The starting design was a nanobody against a DUF2190 domain-containing protein.

Target sequence: MSKISFDGIGEVVATFTCGADVKAGQVVKASGNGAVDKCGDGERFCGVALTAEDGYAAVQVAGLVKVAAAEGVAVGWNKLLADGTGGVKKDSASPATGGDYLVISVDSDGAVVRL

Starting nanobody: QVQLVESGGGLVQAGGSLRLSCAASGFTGRIIRMGWYRQAPGKQRELVAAIFVGDRIKYADFVKGRFTISRGNAKNTVYLQMNSLSVEDTAVYYCATITVRRIFIKREDYWGQGTQVTVSS

A model of the two together, with the target as the first chain:
């Protein structure tokens, strides 16, 4: 079957200071001026760490990125929150507090999310 | 094909200066970091200076204002201006680049072959 293919167009990446718990591939939250930290379960996220070492993280804050995704995250619009493990989960609360994200593909390795 | 070409190393007397350069080409991912590392005999390789995406800069503590990393007019060229050199700065200096493949967050590290800096007393 055919599938849509996208490649990094329109991405925005900046370098932030980060705590030692931030790891590449994880969603992160703003934690101060020019700083990010690991998200806890149920938190909103500002982007995805592409690298994290030496006290700095390169964080993608816009564009398409693949992240680990819990069951229930599907192609289409989702309200998403961090799942506490570095991935994302669907916000099922009423009312929901998660941000609105377009998910363009899902597979066993995760979901491609438009940030 | 990724290539990192270093130049500018050599022999210099203590108190002197050298300018290293590195030209990088052939990358297919987004460059996250370009920088300089060094390895002295009997020591582990250590960071000297790095320019990150967005132009934040980190220096190792031992630099103490003596070295300056900068970009050249070509985006994939970086320089290391080394002033007030001492015998402790004697090492092989390596240019290094970290890239991340778009969307899938695959990190790739590339290293030059190194350029020798020798500081005589």
């Amino acid at each position: 079957m055919s599938k849509i293919s996208f490649d990094g167009i329109g991405e925005v990446v900046a370098t932030f200071t980060c705590g030692a718990d931030v790891k590449a591939g994880q969603v992160v939250k703003a934690s101060g001026n020019g700083a990010v930290d690991k998200c806890g379960d149920g938190e909103r996220f500002c982007g995805v760490a592409l690298t994290a070492e030496d006290g700095y993280a390169a964080v993608q804050v816009a564009g398409l990125v693949k992240v680990a995704a819990a069951e229930g995250v599907a192609v289409g619009w989702n309200k998403l929150l961090a799942d506490g493990t570095g991935g994302v989960k669907k916000d099922s609360a009423s009312p929901a507090t998660g941000g609105d994200y377009l998910v363009i593909s899902v597979d066993s390795d995760g979901a491609v999310v438009r940030l | 094909q990724v290539q990192l070409v270093e130049s500018g190393g050599g022999l210099v007397q203590a108190g002197g200066s050298l300018r290293l350069s590195c030209a990088a080409s052939g990358f297919t991912g987004r460059i996250i970091r370009m920088g300089w590392y060094r390895q002295a005999p009997g020591k582990q390789r250590e960071l000297v200076a790095a320019i990150f995406v967005g132009d934040r800069i980190k220096y190792a503590d031992f630099v103490k204002g003596r070295f300056t990393i900068s970009r050249g007019n070509a985006k994939n060229t970086v320089y290391l201006q080394m002033n007030s050199l001492s015998v402790e700065d004697t090492a092989v200096y390596y240019c290094a680049t970290i890239t991340v493949r778009r969307i899938f967050i695959k990190r790739e590290d590339y290293w030059g072959q190194g350029t020798q800096v020798t500081v005589s007393s």

All structures and outcomes here came from a structure prediction model, and binding was never measured. Residues are numbered sequentially along each chain, not by an antibody scheme.

The nanobody's Arg30 and Arg102 formed salt bridges with target Glu11, while its Arg33 and Arg107 paired with target Glu53. CDR2 lay against target Val13, Thr15 and Tyr56. In CDR3, Val100, Ile103 and Ile105 covered a nonpolar patch made of target Leu50, Leu64, Val65 and Val112. Each variant was built on the best nanobody so far, called the working design.

## Variant 1: Phe52Asp

Binder Phe52 rested against target Thr15 and Tyr56. The Phe52Asp variant was predicted to bind far more weakly than the starting design. It had no reliable pose, perhaps because a small, charged side chain could not replace the ring's packing.

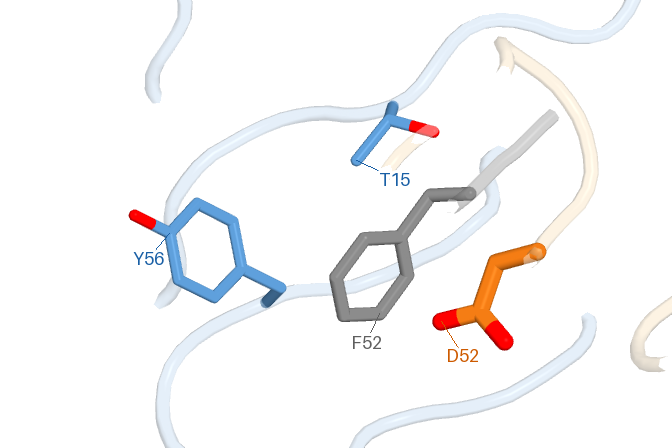
Phe52Asp, with the old side chain in gray, the new one in orange, and target Thr15 and Tyr56 in blue. Dashes in these pictures mark polar contacts in a single prediction; the text goes by what most predictions agree on, which may be fewer bonds.

## Variant 2: Gly29Phe/Arg101Glu

Neither Gly29 nor Arg101 touched the target consistently. Built into the working design, Gly29Phe/Arg101Glu greatly loosened predicted binding. The nanobody could not be placed with confidence, a result the contacts did not explain.

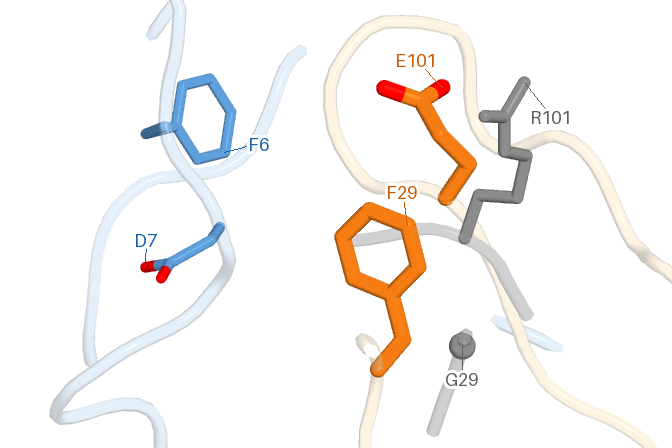
Gly29Phe/Arg101Glu near target Phe6 and Asp7.

## Variant 3: Phe104Gly/Ile105Val

Binder Phe104 leaned on target Lys66, and Ile105 on target Leu50 and Val65. For Phe104Gly/Ile105Val, the computed binding verdict was strongly unfavorable. No dependable pose emerged. Both substitutions removed nonpolar surface, and glycine may also have made the loop too flexible.

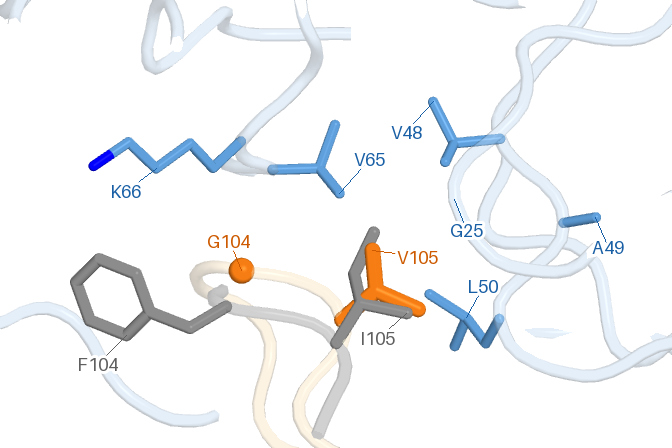
Phe104Gly/Ile105Val with target Leu50, Val65 and Lys66.

## Variant 4: Phe52Tyr

Phe52Tyr added a hydroxyl to the ring lying on target Thr15 and Tyr56. The variant was predicted to bind more strongly and became the working design. Tyrosine kept both partners, so no new contact explained the gain, though its hydroxyl may have suited the partly polar surroundings.

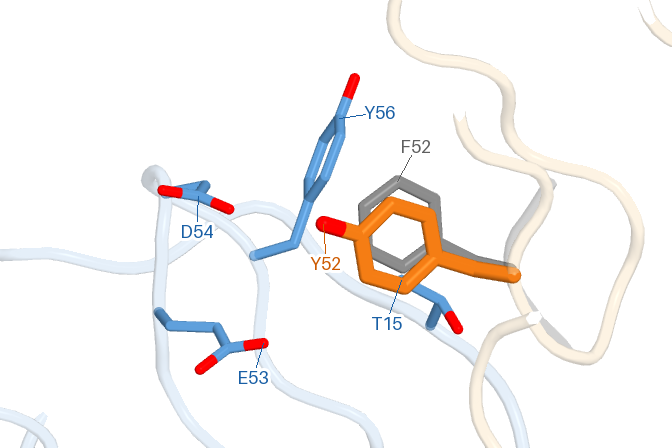
Phe52Tyr among target Thr15, Glu53, Asp54 and Tyr56.

## Variant 5: Ile105Glu

Binder Ile105 sat on target Leu50 and Val65. Introducing Ile105Glu sharply weakened modelled binding. The pose became uncertain, probably because burying a carboxylate against nonpolar side chains is costly.

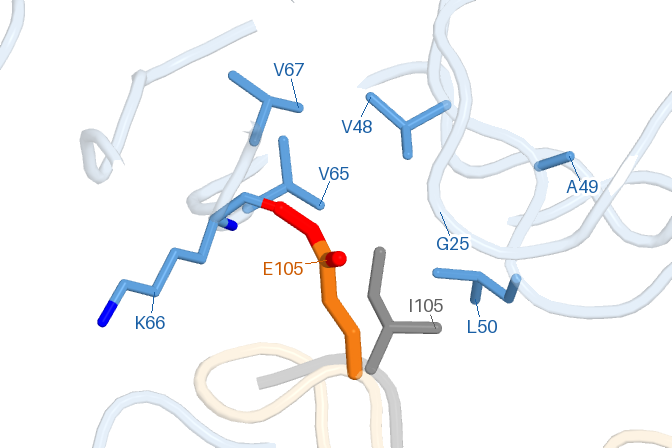
Ile105Glu beside target Val48, Leu50 and Val65.

## Variant 6: Ile103Glu/Arg107Phe

Binder Ile103 touched target Leu64, Val65 and Val112 and shared a backbone hydrogen bond with target Lys66, while Arg107 paired with target Glu53. The predicted verdict on Ile103Glu/Arg107Phe was very unfavorable, with no trustworthy pose. Charge on the nonpolar patch, loss of the salt bridge, or both could have been responsible.

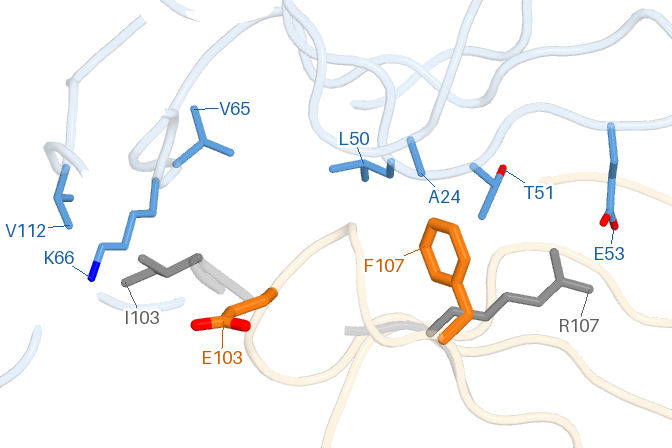
Ile103Glu/Arg107Phe laid onto the earlier pose, with target Glu53, Val65, Lys66 and Val112.

## Variant 7: Arg30Ser/Ile57Val

Binder Arg30 made a salt bridge to target Glu11 and touched target Val13, whereas Ile57 only grazed target Tyr56. The Arg30Ser/Ile57Val variant was expected to bind more weakly than the working design. Ser30 managed only a hydrogen bond to Glu11, Val57 stayed marginal, and binder Ile32 lost contact with target Thr51. The missing charge pair was the likelier cause.

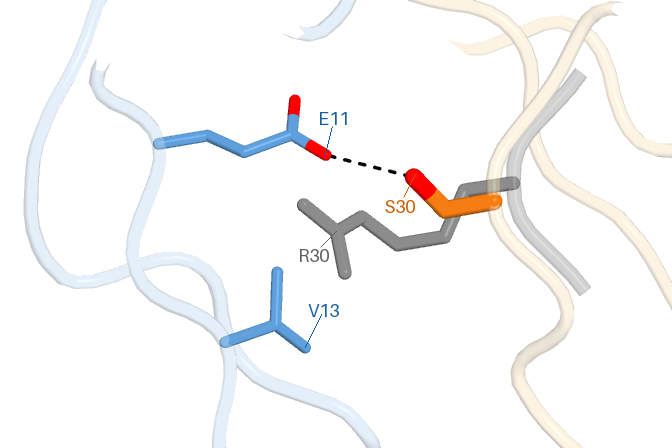
Arg30Ser with target Glu11 and Val13.

## Variant 8: Tyr52Asn/Arg102His

Binder Tyr52 lay on target Thr15 and Tyr56, and Arg102 ran along target Asp7 and Gly8 to pair with Glu11. In the model, Tyr52Asn/Arg102His loosened binding greatly. No convincing pose remained, plausibly because an aromatic contact and a full positive charge were removed together.

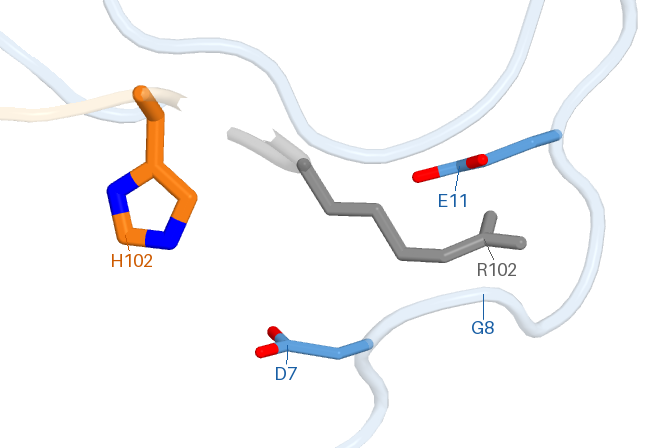
Arg102His laid onto the earlier pose, with target Asp7, Gly8 and Glu11.

## Variant 9: Phe104Glu/Ile105Leu

Binder Phe104 contacted target Lys66, and Ile105 spanned target Leu50 and Val65. For Phe104Glu/Ile105Leu, the binding prediction was unfavorable. Glu104 found no steady partner despite the nearby lysine, and Leu105 kept only Val65. Reduced packing at either position may have accounted for the decline.

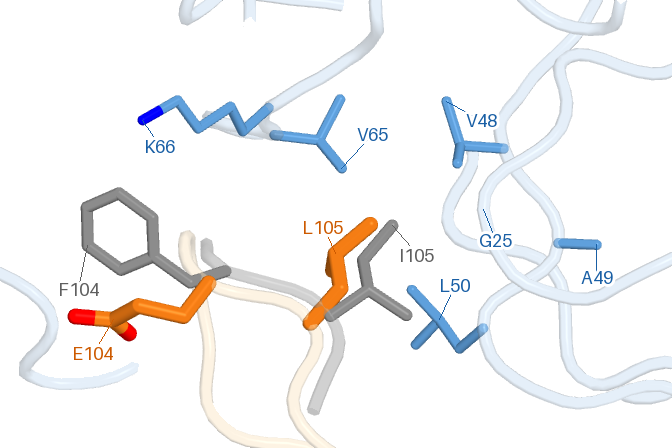
Phe104Glu/Ile105Leu with target Leu50, Val65 and Lys66.

## Variant 10: Val53Glu

The backbone of binder Val53 was hydrogen-bonded to target Thr15. The Val53Glu variant was predicted to bind much more weakly than the working design. Its placement was unreliable, possibly because the charge fell beside the target's nonpolar Val13.

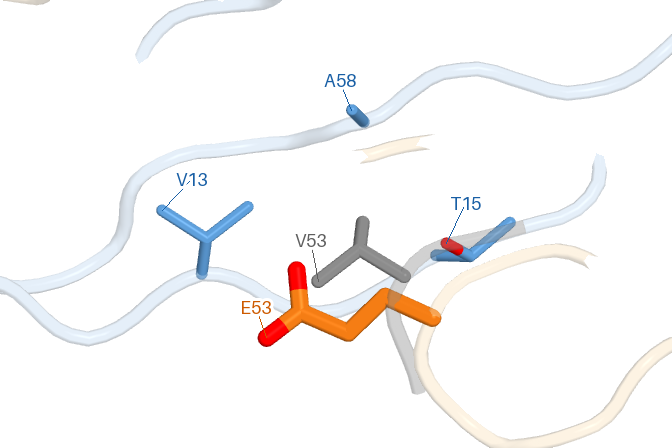
Val53Glu near target Val13, Thr15 and Ala58.

## Variant 11: Gly54Asp

Binder Gly54 had no stable contact with the target. Engineered into the working design, Gly54Asp left predicted binding about the same and was not adopted here. The aspartate touched target Ala14 and Thr15 and formed hydrogen bonds to Thr15, including its backbone. Losses elsewhere may have offset this: binder Ile32 left target Ala58, and binder Val53 and Arg56 lost hydrogen bonds to target Thr15 and Gly34, respectively.

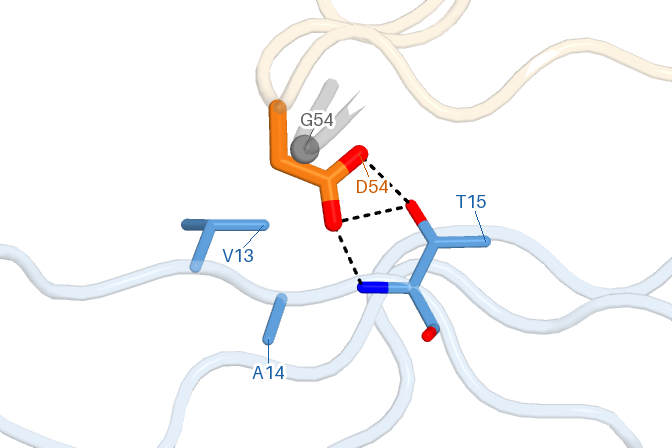
Gly54Asp beside target Val13, Ala14 and Thr15.

## Variant 12: Ile103Asn

Binder Ile103 nestled among target Leu64, Val65 and Val112. For Ile103Asn, the computed binding verdict was heavily unfavorable, and no pose was credible. Asparagine is similar in size but polar, which suggested that the site needed a nonpolar side chain.

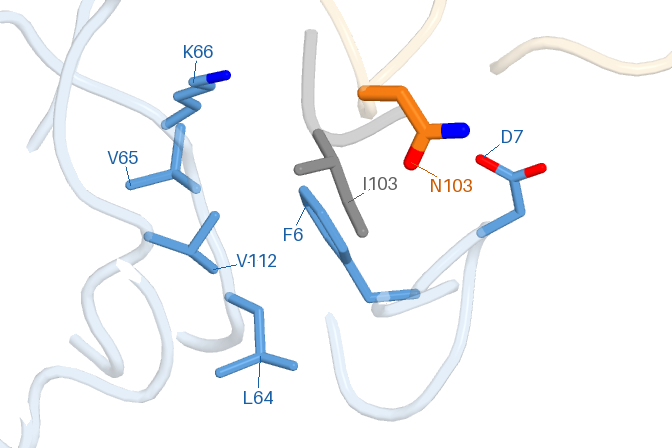
Ile103Asn with target Leu64, Val65, Lys66 and Val112.

## Variant 13: Ile103Tyr

Ile103Tyr put a ring in place of the same isoleucine on target Leu64, Val65 and Val112. The variant was expected to bind more weakly than the working design. Tyr103 kept the backbone hydrogen bond with target Lys66 but packed only against Leu64, so it probably fitted the patch less well.

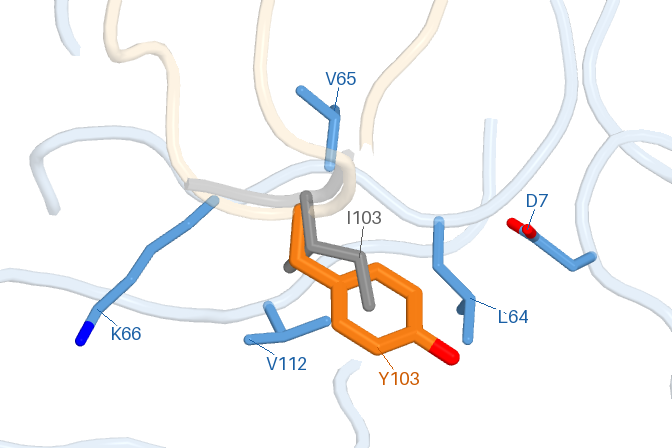
Ile103Tyr with target Leu64, Val65, Lys66 and Val112.

## Variant 14: Tyr52Val/Arg56Trp

Binder Tyr52 and Arg56 both rested on target Thr15 and Tyr56, and Arg56 hydrogen-bonded to the target backbone at Thr15 and Gly34. Introducing Tyr52Val/Arg56Trp severely weakened predicted binding. The pose was left in doubt, and loss of either the tyrosine's packing or the arginine's hydrogen bonds could have contributed.

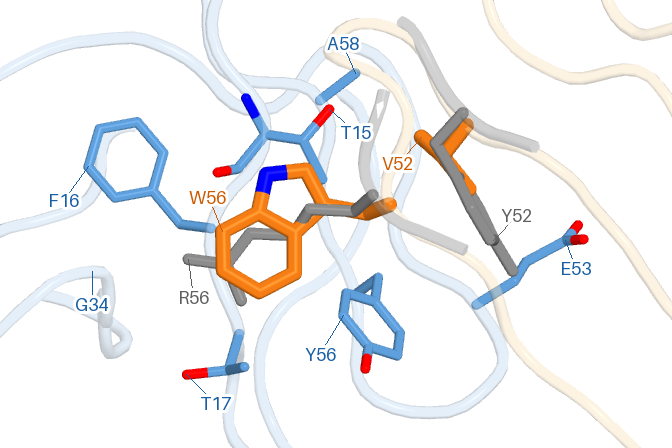
Tyr52Val/Arg56Trp with target Thr15, Gly34 and Tyr56.

## Variant 15: Gly54Asp/Lys58Ile

Binder Gly54 lacked a steady partner, and Lys58 lay against the target's Asp54. For Gly54Asp/Lys58Ile, the predicted binding verdict was favorable, and both substitutions entered the working design. Binder Asp54 again engaged target Ala14 and Thr15, while Ile58 met target Tyr56. Among other shifts, binder Tyr52 gained target Ala58 as binder Ile32 lost it. Since Gly54Asp alone had been neutral, the gain probably came from isoleucine on the target's ring, alone or together with the aspartate.

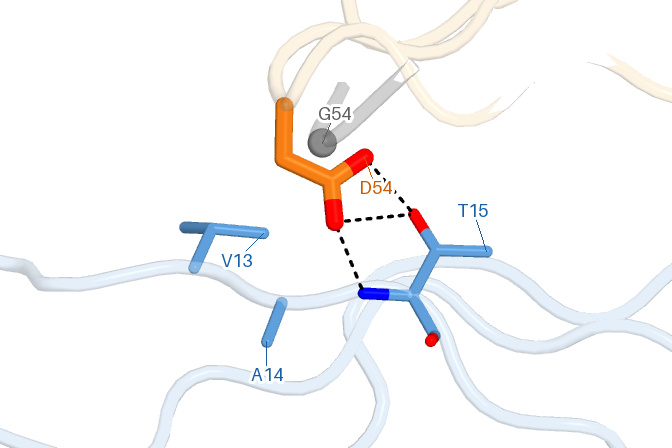
Gly54Asp with target Val13, Ala14 and Thr15.

## Variant 16: Val53Ile/Phe104Val

Binder Val53 touched target Val13, while Phe104 by now had no consistent contact. The Val53Ile/Phe104Val variant was predicted to bind more strongly and became the working design. Ile53 stayed on Val13, and Val104 reached target Lys66. Binder Arg102, Ile103 and Ile105 gained packing against target Glu11, Leu64 and Val65, respectively. CDR3 may have seated better, but neither substitution was tested alone.

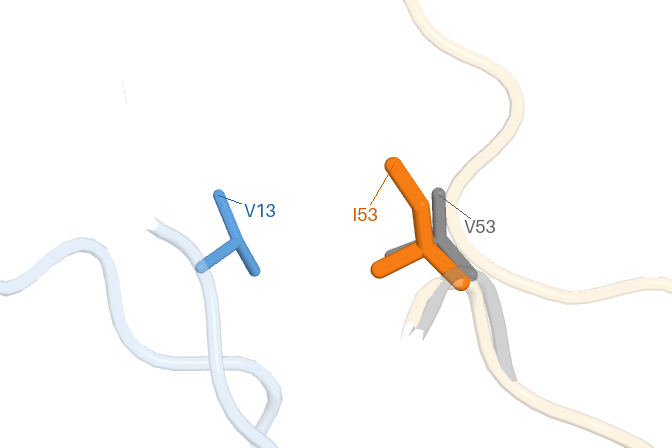
Val53Ile against target Val13.

## Variant 17: Arg30Phe/Ile98Tyr

Binder Arg30 paired with target Glu11 and hydrogen-bonded to target Gln60, while Ile98 just brushed target Thr51 and Glu53. Added to the working design, Arg30Phe/Ile98Tyr greatly loosened modelled binding. No reliable pose was found, perhaps owing to the lost salt bridge or to crowding by the rings.

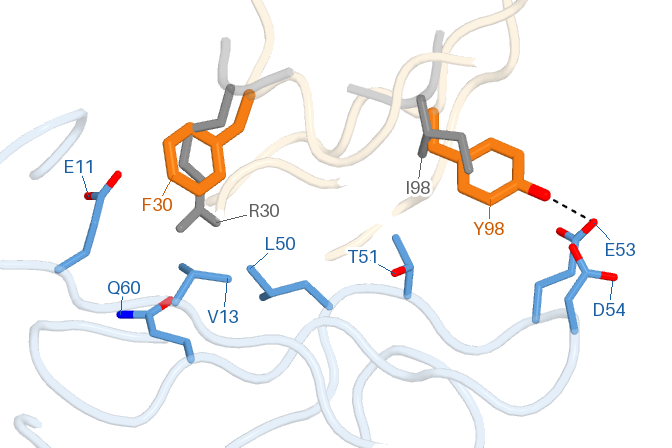
Arg30Phe/Ile98Tyr with target Glu11, Thr51, Glu53 and Gln60.

## Variant 18: Ile58Lys/Ile98Thr

Binder Ile58 rested on target Tyr56, and Ile98 skimmed target Thr51 and Glu53. The binding prediction for Ile58Lys/Ile98Thr was strongly unfavorable. Lys58 formed a salt bridge with target Asp54, Thr98 made no lasting contact, and the nanobody shifted. Binder Arg33 lost its own bridge to that aspartate, so the new charge pair may have come at the expense of the existing arrangement.

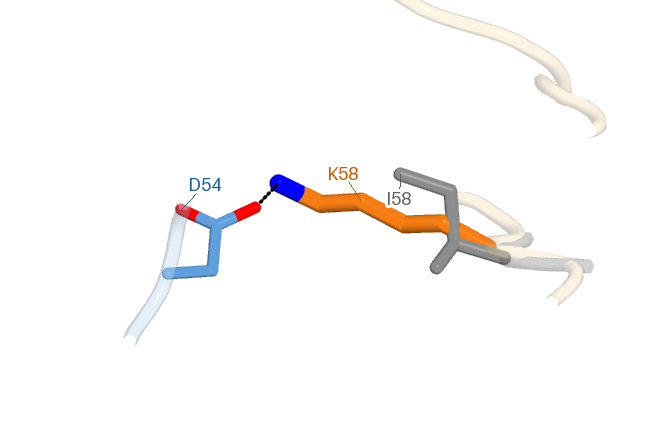
Ile58Lys near target Asp54, with the old binder laid onto the new pose.

## Variant 19: Tyr52Phe/Ile105Val

Binder Tyr52 contacted target Thr15 and Ala58, and Ile105 contacted target Leu50 and Val65. The Tyr52Phe/Ile105Val variant was predicted to bind on par with the working design, which was retained. Phe52 lay on target Thr15 and Tyr56, and Val105 on target Gly25 and Leu50, presumably preserving enough packing. This pointed to glycine as the larger problem in Phe104Gly/Ile105Val, although the backgrounds differed.

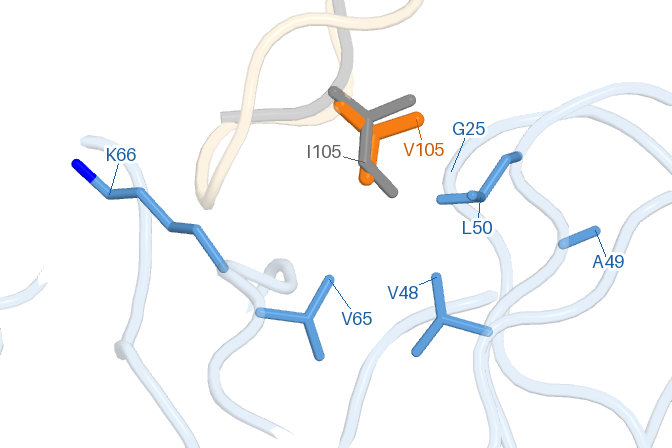
Ile105Val with target Gly25, Leu50 and Val65.

## The resulting design and what the predictions favored

The best design was variant 16, carrying Phe52Tyr/Val53Ile/Gly54Asp/Lys58Ile/Phe104Val. It had a confidently modelled interface and was predicted to bind far better than the starting design.

Final nanobody: QVQLVESGGGLVQAGGSLRLSCAASGFTGRIIRMGWYRQAPGKQRELVAAIYIDDRIIYADFVKGRFTISRGNAKNTVYLQMNSLSVEDTAVYYCATITVRRIVIKREDYWGQGTQVTVSS

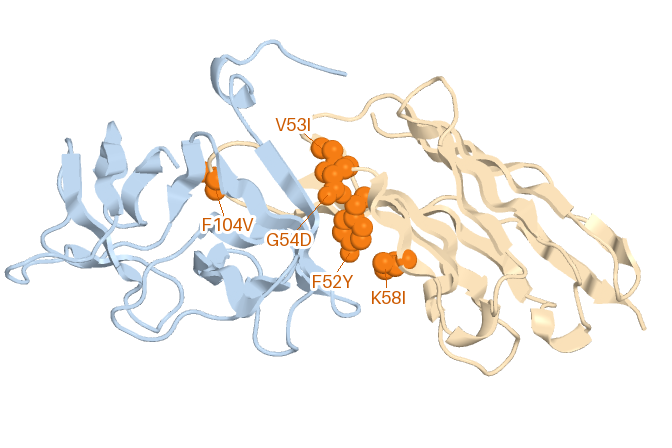
The final complex, with the target in pale blue, the binder in pale orange and the side chains that differ from the start as orange spheres.

The predictions favored arginines facing the target's acidic residues: binder Arg30 and Arg102 at target Glu11, Arg33 at target Glu53 and Asp54, and Arg107 at target Glu53. That evidence came from contacts and paired substitutions, since no arginine was changed alone.

Against the target's nonpolar patch, they favored branched aliphatic residues in CDR3: isoleucine at 103 and isoleucine or valine at 105, flanked by Val100 and Val104. In CDR2, they favored an aromatic ring at 52, with tyrosine ahead in the direct comparison, and aliphatic residues at 53 and 58 against target Val13 and Tyr56. Binder Asp54 and Arg56 supplied hydrogen bonds to target Thr15.

The predictions argued against acidic residues at binder positions 52, 53 and 105, against polar or bulky ones at 103, and probably against glycine at 104. A new hydrogen bond or salt bridge was no assurance of better predicted binding when existing contacts were lost along the way.